Mutating a nanobody against a Sphingobacterium redoxin domain-containing protein

The starting design is a nanobody that sits against helices and neighbouring loops of its target, a redoxin domain-containing protein from Sphingobacterium. Nothing was measured: every structure and every effect on binding is a model's prediction.

Target sequence: MLQKKSFLFAIILFFAVKLHAQVPDSIPPFHKFKDYEHGATFSRDSLNKDHKQVFILYDAGCGHCQELGYEFSKAIPELDSLVDYYFIAMQEKPLVEGYINMFAKDLKNYSNVKFLHDPEGEFILNFHPKNFPATYIYDRKTFKLLFQVDGESKVVKMLPFLKKQKQ

Starting nanobody: QVQLVESGGGMVQPGGSLRLSCAASGFTFRDAYMSWVRRAPGKGPEWVSVIFANSNTASYADSVEGRFTISRDNAKNTLYLQMNSLKPEDTALYYCARLGSSPIGDLRSYWGQGTQVTVSS

Computed backbone of the complex, before any changes:
């Protein structure tokens, strides 16, 4: 009777250790993101496989997120154009418009930058971020993870993945 | 117990200047993103300026850029807003805010009681 209980405890401990979901090695599914400008659905099938994919989960009122948007806005003229950037928020359009206008205005001039609404929290459920902002960089073609960081307000750590590679 | 106490508001004619102060306590001031937010009569809140953590880098609303300057004194735990070339449309209650930056789901911002700025002839 005691040995059967010990075996059960070992199984429970094994499952308990797996409660924390890991950062996905490949871009996970998502189906219900919507473009803030027109409300068009944006899903994993919408991604351009010829470009690296950058996902940024942010909150419009979060200071680190505001600084990161500002940093990307300053850096983007020097970054590789074969990279797509997706700024993802759960907040409603007026808050996101305020964020863009104050911290990231120049990003609206770039066709490879999209601001997407995640009203149902698919990003958190599938990408498993731990802090705001959360940045994920995935490779072209394979969509394998190249870099991930939580709580980072600067772009400097990301630059090796976002600048043109020398031939 | 974050505490933010604004001061320096008052009445001024168009074209005048005011300097707002915000005394902060209850958190590590230098590590905080700090902001000024204003609320005009009958209107919702409007972001005025944000100064970044551990930095003097700042962003401004278009309506105040070039006229207002946000600054911080980390030794005195004090945030400032220098307001020059004031216009009647700058009339508002001005709040000092400590912005949230937290684990997912805890993005609380803290606000003071505000200081009134009135710009009229």
């Amino acid at each position: 009777m005691l040995q059967k209980k010990s075996f059960l405890f070992a199984i429970i401990l094994f499952f308990a250790v797996k409660l924390h979901a890991q950062v996905p090695d490949s871009i996970p599914p998502f189906h219900k993101f919507k473009d803030y400008e027109h409300g068009a659905t944006f899903s994993r099938d919408s991604l351009n496989k010829d470009h690296k994919q950058v996902f940024i989960l942010y909150d419009a009122g979060c200071g680190h997120c505001q600084e990161l948007g500002y940093e990307f806005s300053k850096a983007i003229p020097e970054l590789d154009s074969l990279v797509d950037y997706y700024f993802i928020a759960m907040q409603e359009k007026p808050l996101v418009e305020g964020y863009i206008n104050m911290f990231a205005k120049d990003l609206k001039n770039y066709s490879n930058v999209k601001f997407l609404h995640d009203p149902e929290g698919e990003f958190i459920l599938n990408f498993h971020p731990k802090n705001f902002p959360a940045t994920y960089i995935y490779d072209r073609k394979t969509f394998k993870l190249l870099f991930q960081v939580d709580g980072e307000s600067k772009v400097v750590k990301m630059l090796p993945f976002l600048k043109k590679q020398k031939q | 117990q974050v505490q933010l106490v604004e001061s320096g508001g008052g009445m001024v004619q168009p074209g005048g200047s005011l300097r707002l102060s915000c005394a902060a306590s209850g958190f590590t001031f230098r590590d905080a993103y700090m902001s000024w937010v204003r609320r005009a009569p009958g209107k919702g809140p409007e972001w005025v300026s944000v100064i970044f953590a551990n930095s003097n880098t700042a962003s401004y609303a278009d309506s105040v850029e070039g006229r207002f300057t946000i600054s911080r004194d980390n030794a005195k735990n004090t945030l400032y807003l220098q307001m020059n070339s004031l216009k009647p449309e700058d009339t508002a209650l001005y709040y000092c805010a400590r912005l949230g930056s937290s684990p997912i789901g805890d993005l609380r911002s803290y606000w003071g009681q505000g200081t009134q700025v009135t710009v009229s002839s």

Numbering is sequential along each chain and follows no antibody scheme. In CDR1, Tyr33 rests against the target's Gly63, His64 and Glu67 and hydrogen-bonds to that glutamate. In CDR2, Phe52 meets target Glu67 and Tyr70, Thr57 also meets Tyr70, and Val50 and Ser59 lie against target Phe103. From the framework, Trp47 contacts target Met102, and Asp62 forms a salt bridge with target Lys105.

In CDR3, Gly100 shares a backbone hydrogen bond with target Gly63, and Ser101 leans on target His64. Ile104 nestles against target Ile124 and the loop from Pro129 to Phe132, while Leu107 lies against target Asp59 and Phe132. Each round mutates the current lead, the best design so far, beginning with this one.

Round 1. In what direction, if any, would p.Tyr33Pro + p.Leu99Gln move binding to the target? Sharply downward, the model predicts, so the starting design stays. Proline cannot supply Tyr33's aromatic surface or its hydrogen bond to target Glu67, whereas Leu99 only grazes target Gly63 and its neighbours to begin with. The variant has no reliable pose, and the two mutations' effects cannot be separated.

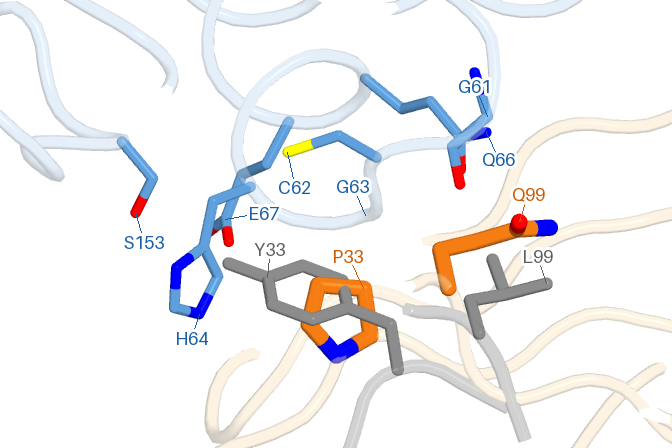
The sites of p.Tyr33Pro + p.Leu99Gln, with old side chains gray, new ones orange and target residues, including Gly63, Gln66 and Glu67, blue. The close-ups each come from a single predicted structure, whose polar contacts are dashed; some don't hold up in repeat predictions, and the text doesn't count them.

Round 2. Does the p.Tyr33Trp variant bind more tightly or more loosely than the current lead? Far more loosely, by prediction, and it is dropped. Tryptophan is still aromatic, but it is bulkier and lacks tyrosine's hydroxyl. No dependable pose emerges, which suggests that an aromatic ring alone does not satisfy the site by target His64 and Glu67.

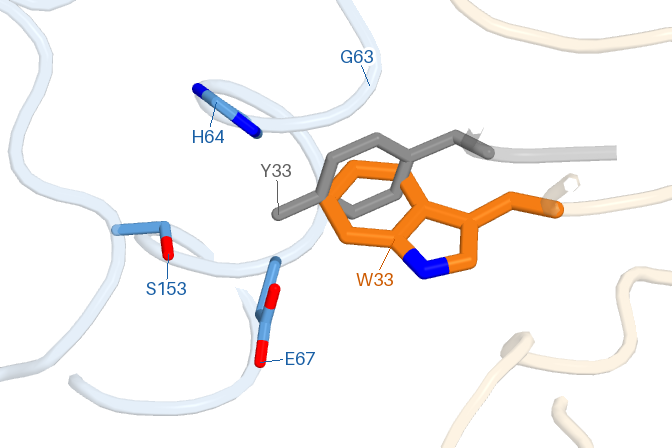
The p.Tyr33Trp site with target Gly63, His64, Glu67 and Ser153.

Round 3. Does the p.Pro103Asp variant show enhanced affinity over the current lead? No, predicted affinity is greatly diminished, and the lead stands. Pro103 only brushes target Lys130 and Asn131, yet with aspartate there the nanobody cannot be placed with confidence. Such light contacts do not explain the loss; proline's rigid ring may instead be shaping CDR3.

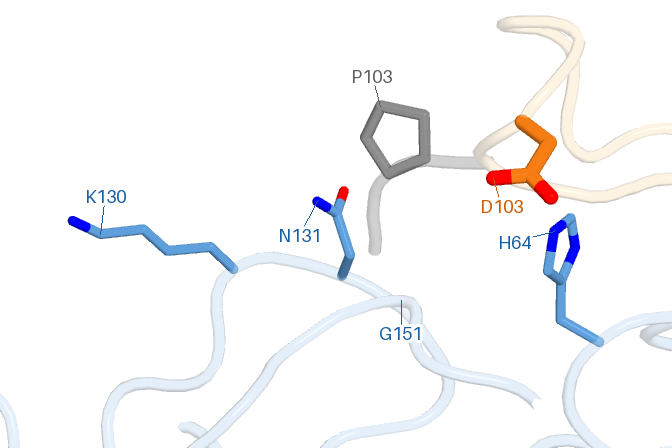
The p.Pro103Asp variant laid onto the earlier design's pose, near target Lys130 and Asn131.

Round 4. Which way, if any, would p.Ser102Arg move binding? Upward in the model, and this variant becomes the current lead. Serine makes only glancing contact with target Asn131 and Phe132, and the same is true of the long, positively charged arginine. The contacts at this CDR3 position leave the gain unexplained.

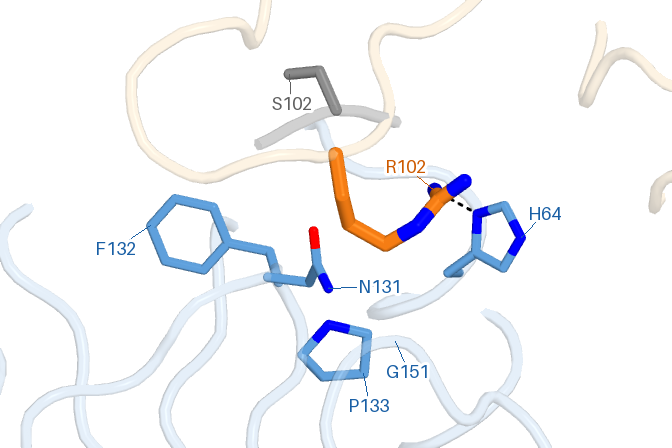
The p.Ser102Arg site with target His64, Asn131, Phe132 and Gly151.

Round 5. Would p.Arg102Tyr make the current lead bind more tightly or more loosely? More loosely, according to the prediction, so Arg102 is kept. Tyrosine settles against target Cys62, His64 and Phe132 and adds a backbone hydrogen bond with Phe132, where arginine has only light contact. These contacts do not account for the result: a fuller-looking interface need not be a better one.

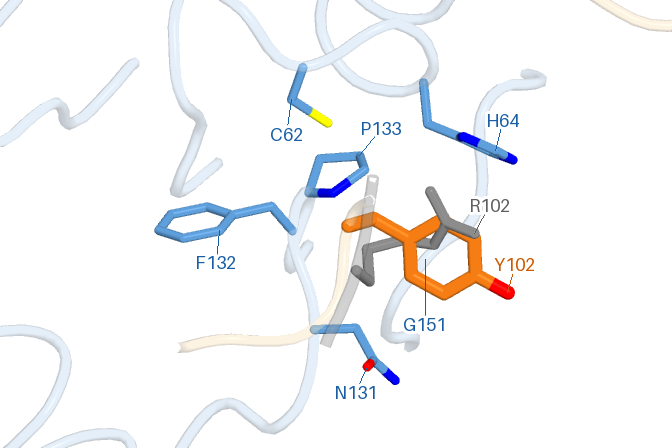
The p.Arg102Tyr site with target Cys62, His64 and Phe132.

Round 6. Does p.Ser109Thr enhance affinity over the current lead? No, computed affinity falls steeply, and Ser109 stays. Either residue merely skims target Gly61, but the pose shifts. The nanobody's Ile104 loses its contact with target Pro129 and its backbone hydrogen bond with Lys130, while Leu99 trades packing against target Gly63 for a backbone hydrogen bond. Arg102 gains a salt bridge with target Glu67 but also approaches the like-charged target Lys154. The added methyl group seems to act indirectly, by changing how CDR3 sits.

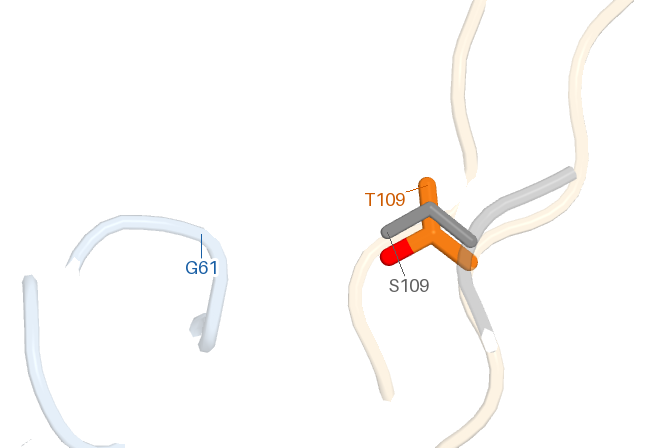
The p.Ser109Thr site with target Gly61.

Round 7. In what direction would p.Gly100Ala + p.Ser109Glu move binding? Downward, as modelled, and neither mutation is kept. Ala100 grazes target Cys62 and Gly63 without glycine's backbone hydrogen bond to Gly63, and Glu109 gives up serine's faint contact with target Gly61 without finding a steady partner. The lost bond is a plausible cause, though either mutation could be responsible.

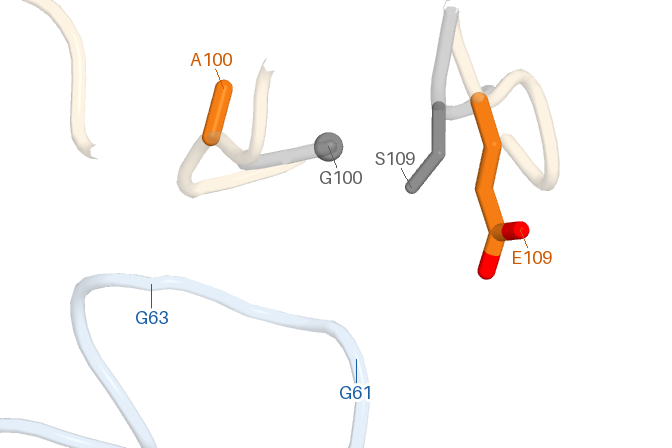
The sites of p.Gly100Ala + p.Ser109Glu with target Gly61 and Gly63.

Round 8. Is the p.Tyr33Pro + p.Pro103Glu variant a tighter or a looser binder than the current lead? A much looser one, the model predicts, and it is set aside. It removes the tyrosine that bonds to target Glu67 and puts a flexible acid in place of the proline near target Lys130. With no trustworthy pose, the loss cannot be apportioned.

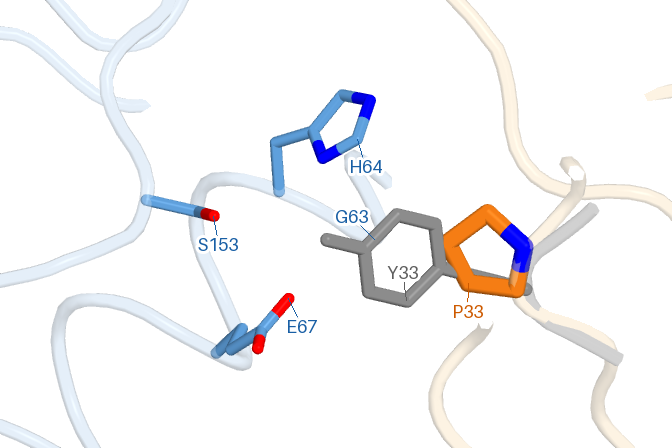
The p.Tyr33Pro site with target Gly63, His64 and Glu67.

Round 9. Does the p.Pro103Gly variant show higher affinity than the current lead? No, its predicted affinity is far lower, so Pro103 remains. Proline's light touch on target Lys130 and Asn131 gives way to an uncertain pose. Glycine is uncharged and very flexible, so a loss of backbone restraint would explain both this round and round 3 better than charge would.

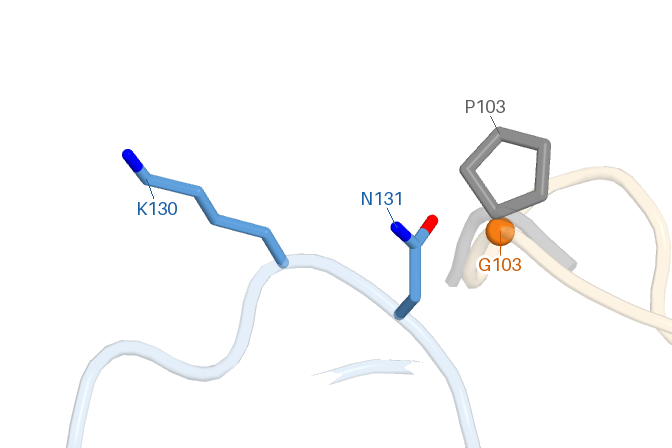
The p.Pro103Gly site with target Lys130 and Asn131.

Round 10. Which way, if any, would p.Ile104Leu move binding? Steeply downward in the prediction, leaving the lead unchanged. In the lead, Ile104 fits against target Ile124 and Pro129 through Phe132, with a backbone hydrogen bond to Lys130. Leucine is the same size and also hydrophobic, yet yields no reliable pose. Isoleucine branches closer to the backbone, and that shape probably matters here.

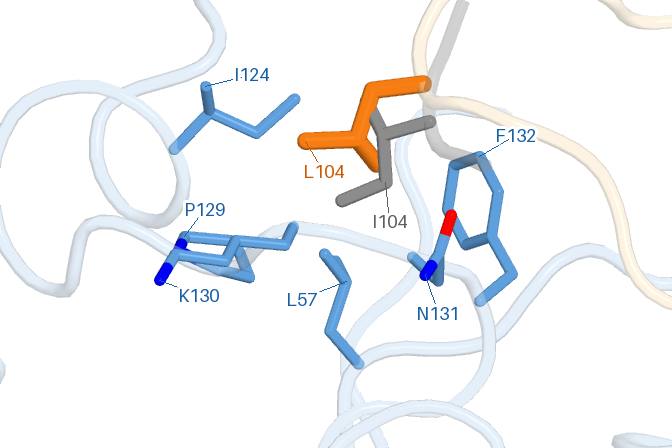
The p.Ile104Leu site with target Ile124, Pro129, Lys130 and Phe132.

Round 11. Would p.Phe52Lys tighten or loosen binding relative to the current lead? It is predicted to loosen it greatly and is discarded. Phe52 lays its ring against Glu67 and Tyr70 on a target helix. Lysine could in principle pair with the glutamate, but no convincing pose appears, suggesting that this patch prefers a flat, nonpolar face.

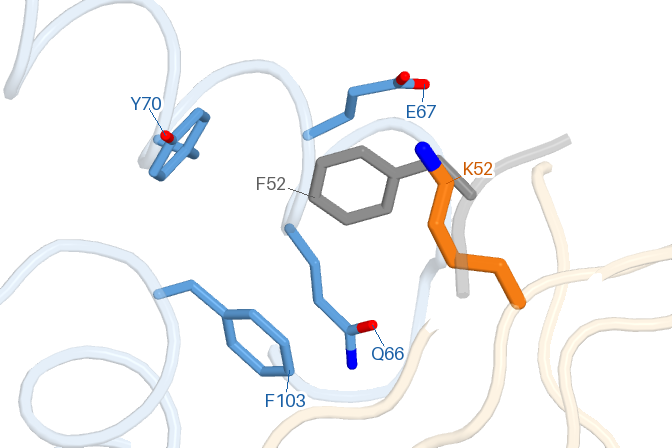
The p.Phe52Lys site with target Gln66, Glu67, Tyr70 and Phe103.

Round 12. Does p.Ile104Phe enhance affinity over the current lead? No, modelled affinity is much diminished, and Ile104 is retained. The variant has no settled pose, so its contacts are unknown. The larger, rigid ring may not fit where isoleucine meets target Ile124 and Phe132. As with leucine, hydrophobicity alone appears insufficient.

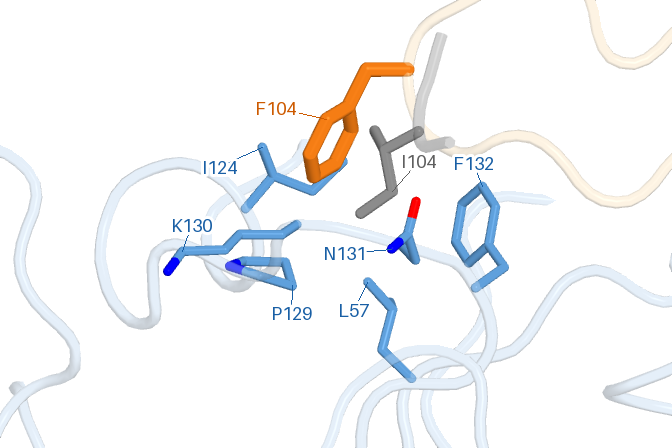
The p.Ile104Phe site with target Leu57, Ile124, Pro129 and Phe132.

Round 13. In what direction would p.Pro103Ala + p.Ile104Leu move binding? Far downward, by prediction, and the lead holds. Both positions face the target loop around Lys130 and Asn131, and the model cannot place the variant reliably. Alanine does not rescue the leucine of round 10, although its own effect cannot be read from this pair.

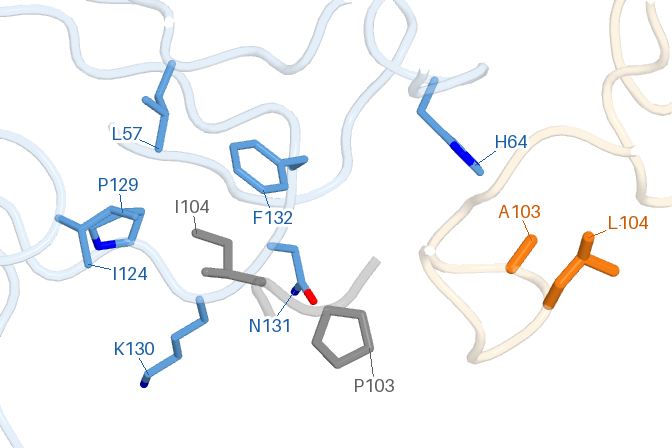
The p.Pro103Ala + p.Ile104Leu variant laid onto the earlier design's pose, with target Ile124 and Pro129 through Phe132.

Round 14. Does the p.Leu99Gln + p.Gly100Ser variant bind more tightly or more loosely than the current lead? More tightly in the model, and both mutations join Arg102 in the new lead. Where Leu99 rests on target Gly63, Gln99 lies against target Gln66 and hydrogen-bonds to it. Ser100 keeps glycine's backbone bond with target Gly63 and adds hydrogen bonds to the backbone of Gly61 and Cys62. Framework Trp47 also gains contact with target Ala60, Gly98 and Phe103. Polar partners seem to suit this junction of loop and helix, but neither mutation can be credited alone.

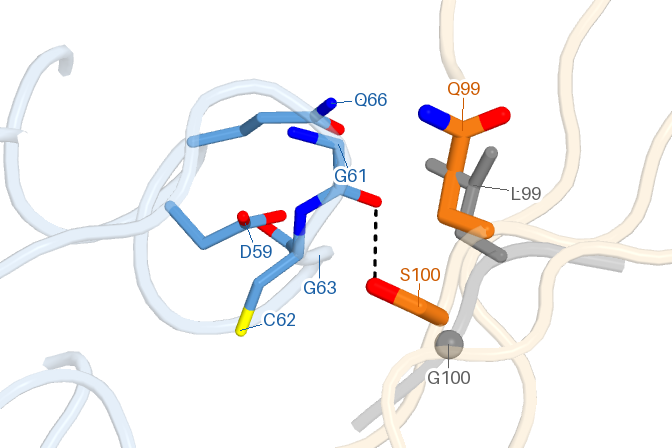
The sites of p.Leu99Gln + p.Gly100Ser with target Gly61, Cys62, Gly63 and Gln66.

Round 15. Does the p.Tyr33Val variant show enhanced affinity over the current lead? No, computed affinity drops sharply, and it is not kept. The pose becomes uncertain. Valine is probably too short to cover target Gly63, His64 and Glu67 as tyrosine does, and its side chain cannot hydrogen-bond to the glutamate.

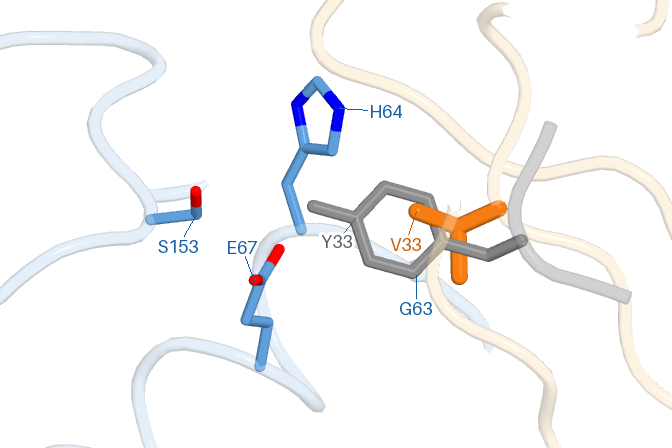
The p.Tyr33Val site with target Gly63, His64 and Glu67.

Round 16. Which way, if any, would p.Phe52Leu + p.Ser100Arg move binding? Strongly downward, the model predicts, so both are dropped. Leucine removes the ring lying against target Gln66, Glu67 and Tyr70, and arginine puts a long, charged chain where serine bonds to the target backbone at Gly61 through Gly63. Lost packing and crowding are both plausible, and there is no dependable pose to distinguish them.

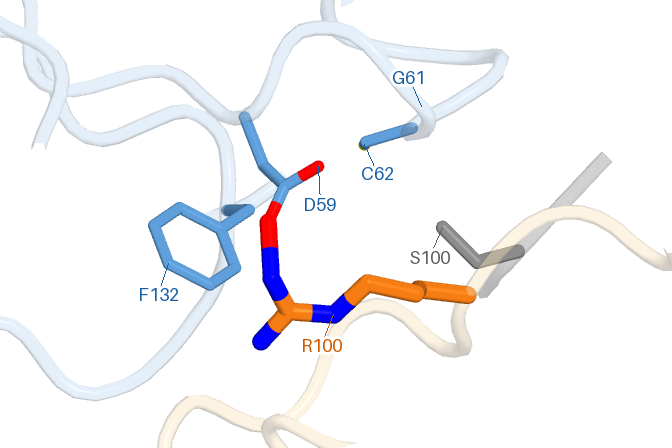
The p.Ser100Arg site with target Asp59, Gly61, Cys62 and Phe132.

Round 17. Would p.Leu107Asn make the current lead bind more tightly or more loosely? Far more tightly, by prediction, and the variant takes the lead. Leucine holds a nonpolar side chain against the target's charged Asp59. Asparagine, similar in size, hydrogen-bonds to Asp59 while preserving the contact with target Phe132. Giving the aspartate a polar partner likely explains the gain, which comes even though Arg102 loses a hydrogen bond to target His64.

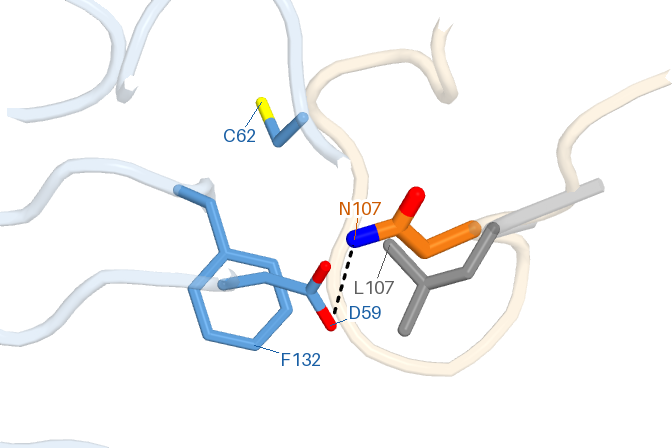
The p.Leu107Asn site with target Asp59, Cys62 and Phe132.

Round 18. Does p.Tyr33Trp enhance affinity when made in this new lead? No, predicted affinity is greatly diminished, and Tyr33 stays. As in round 2, replacing the tyrosine that bonds to target Glu67 leaves no reliable pose. The changes in CDR3 apparently do not make this position any more tolerant of tryptophan.

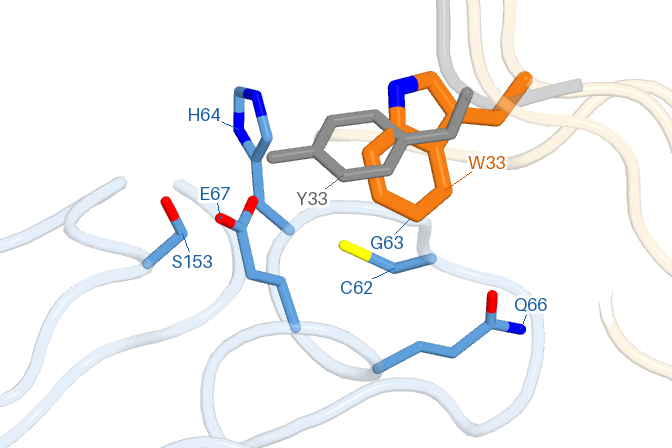
The p.Tyr33Trp site with target Gly63, His64, Gln66 and Glu67.

The best design overall comes from round 17. It carries p.Leu99Gln + p.Gly100Ser + p.Ser102Arg + p.Leu107Asn, has a confidently modelled interface, and is predicted to bind far better than the starting design.

Final nanobody: QVQLVESGGGMVQPGGSLRLSCAASGFTFRDAYMSWVRRAPGKGPEWVSVIFANSNTASYADSVEGRFTISRDNAKNTLYLQMNSLKPEDTALYYCARQSSRPIGDNRSYWGQGTQVTVSS

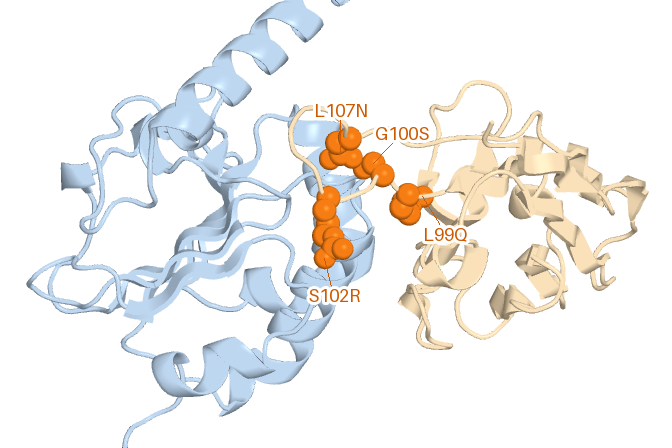
The whole final complex, with the target pale blue, the nanobody pale orange and the side chains that differ from the start as orange spheres.

Along the target stretch from Asp59 to Gln66, the predictions favor hydrogen-bonding partners in CDR3. The clearest case is the nanobody's Asn107 facing target Asp59. Gln99 and Ser100 are favored as a pair, reaching target Gln66 and the backbone of Gly61 through Gly63. At position 102, arginine is preferred to serine or tyrosine; in the final model it lies against target His64, Asn131, Phe132 and Gly151 and bonds to the backbone of the last two.

The predictions also favor keeping Tyr33 against target Glu67, an aromatic Phe52 against target Tyr70, and a rigid Pro103 with a beta-branched Ile104 at the target loop from Pro129 to Phe132. The nanobody's Trp47, Val50, Thr57, Ser59 and Asp62 add contacts whose importance is untested. The changes to avoid are replacing Tyr33 or Pro103, putting lysine at position 52, and seemingly mild swaps such as leucine or phenylalanine at 104 and threonine at 109.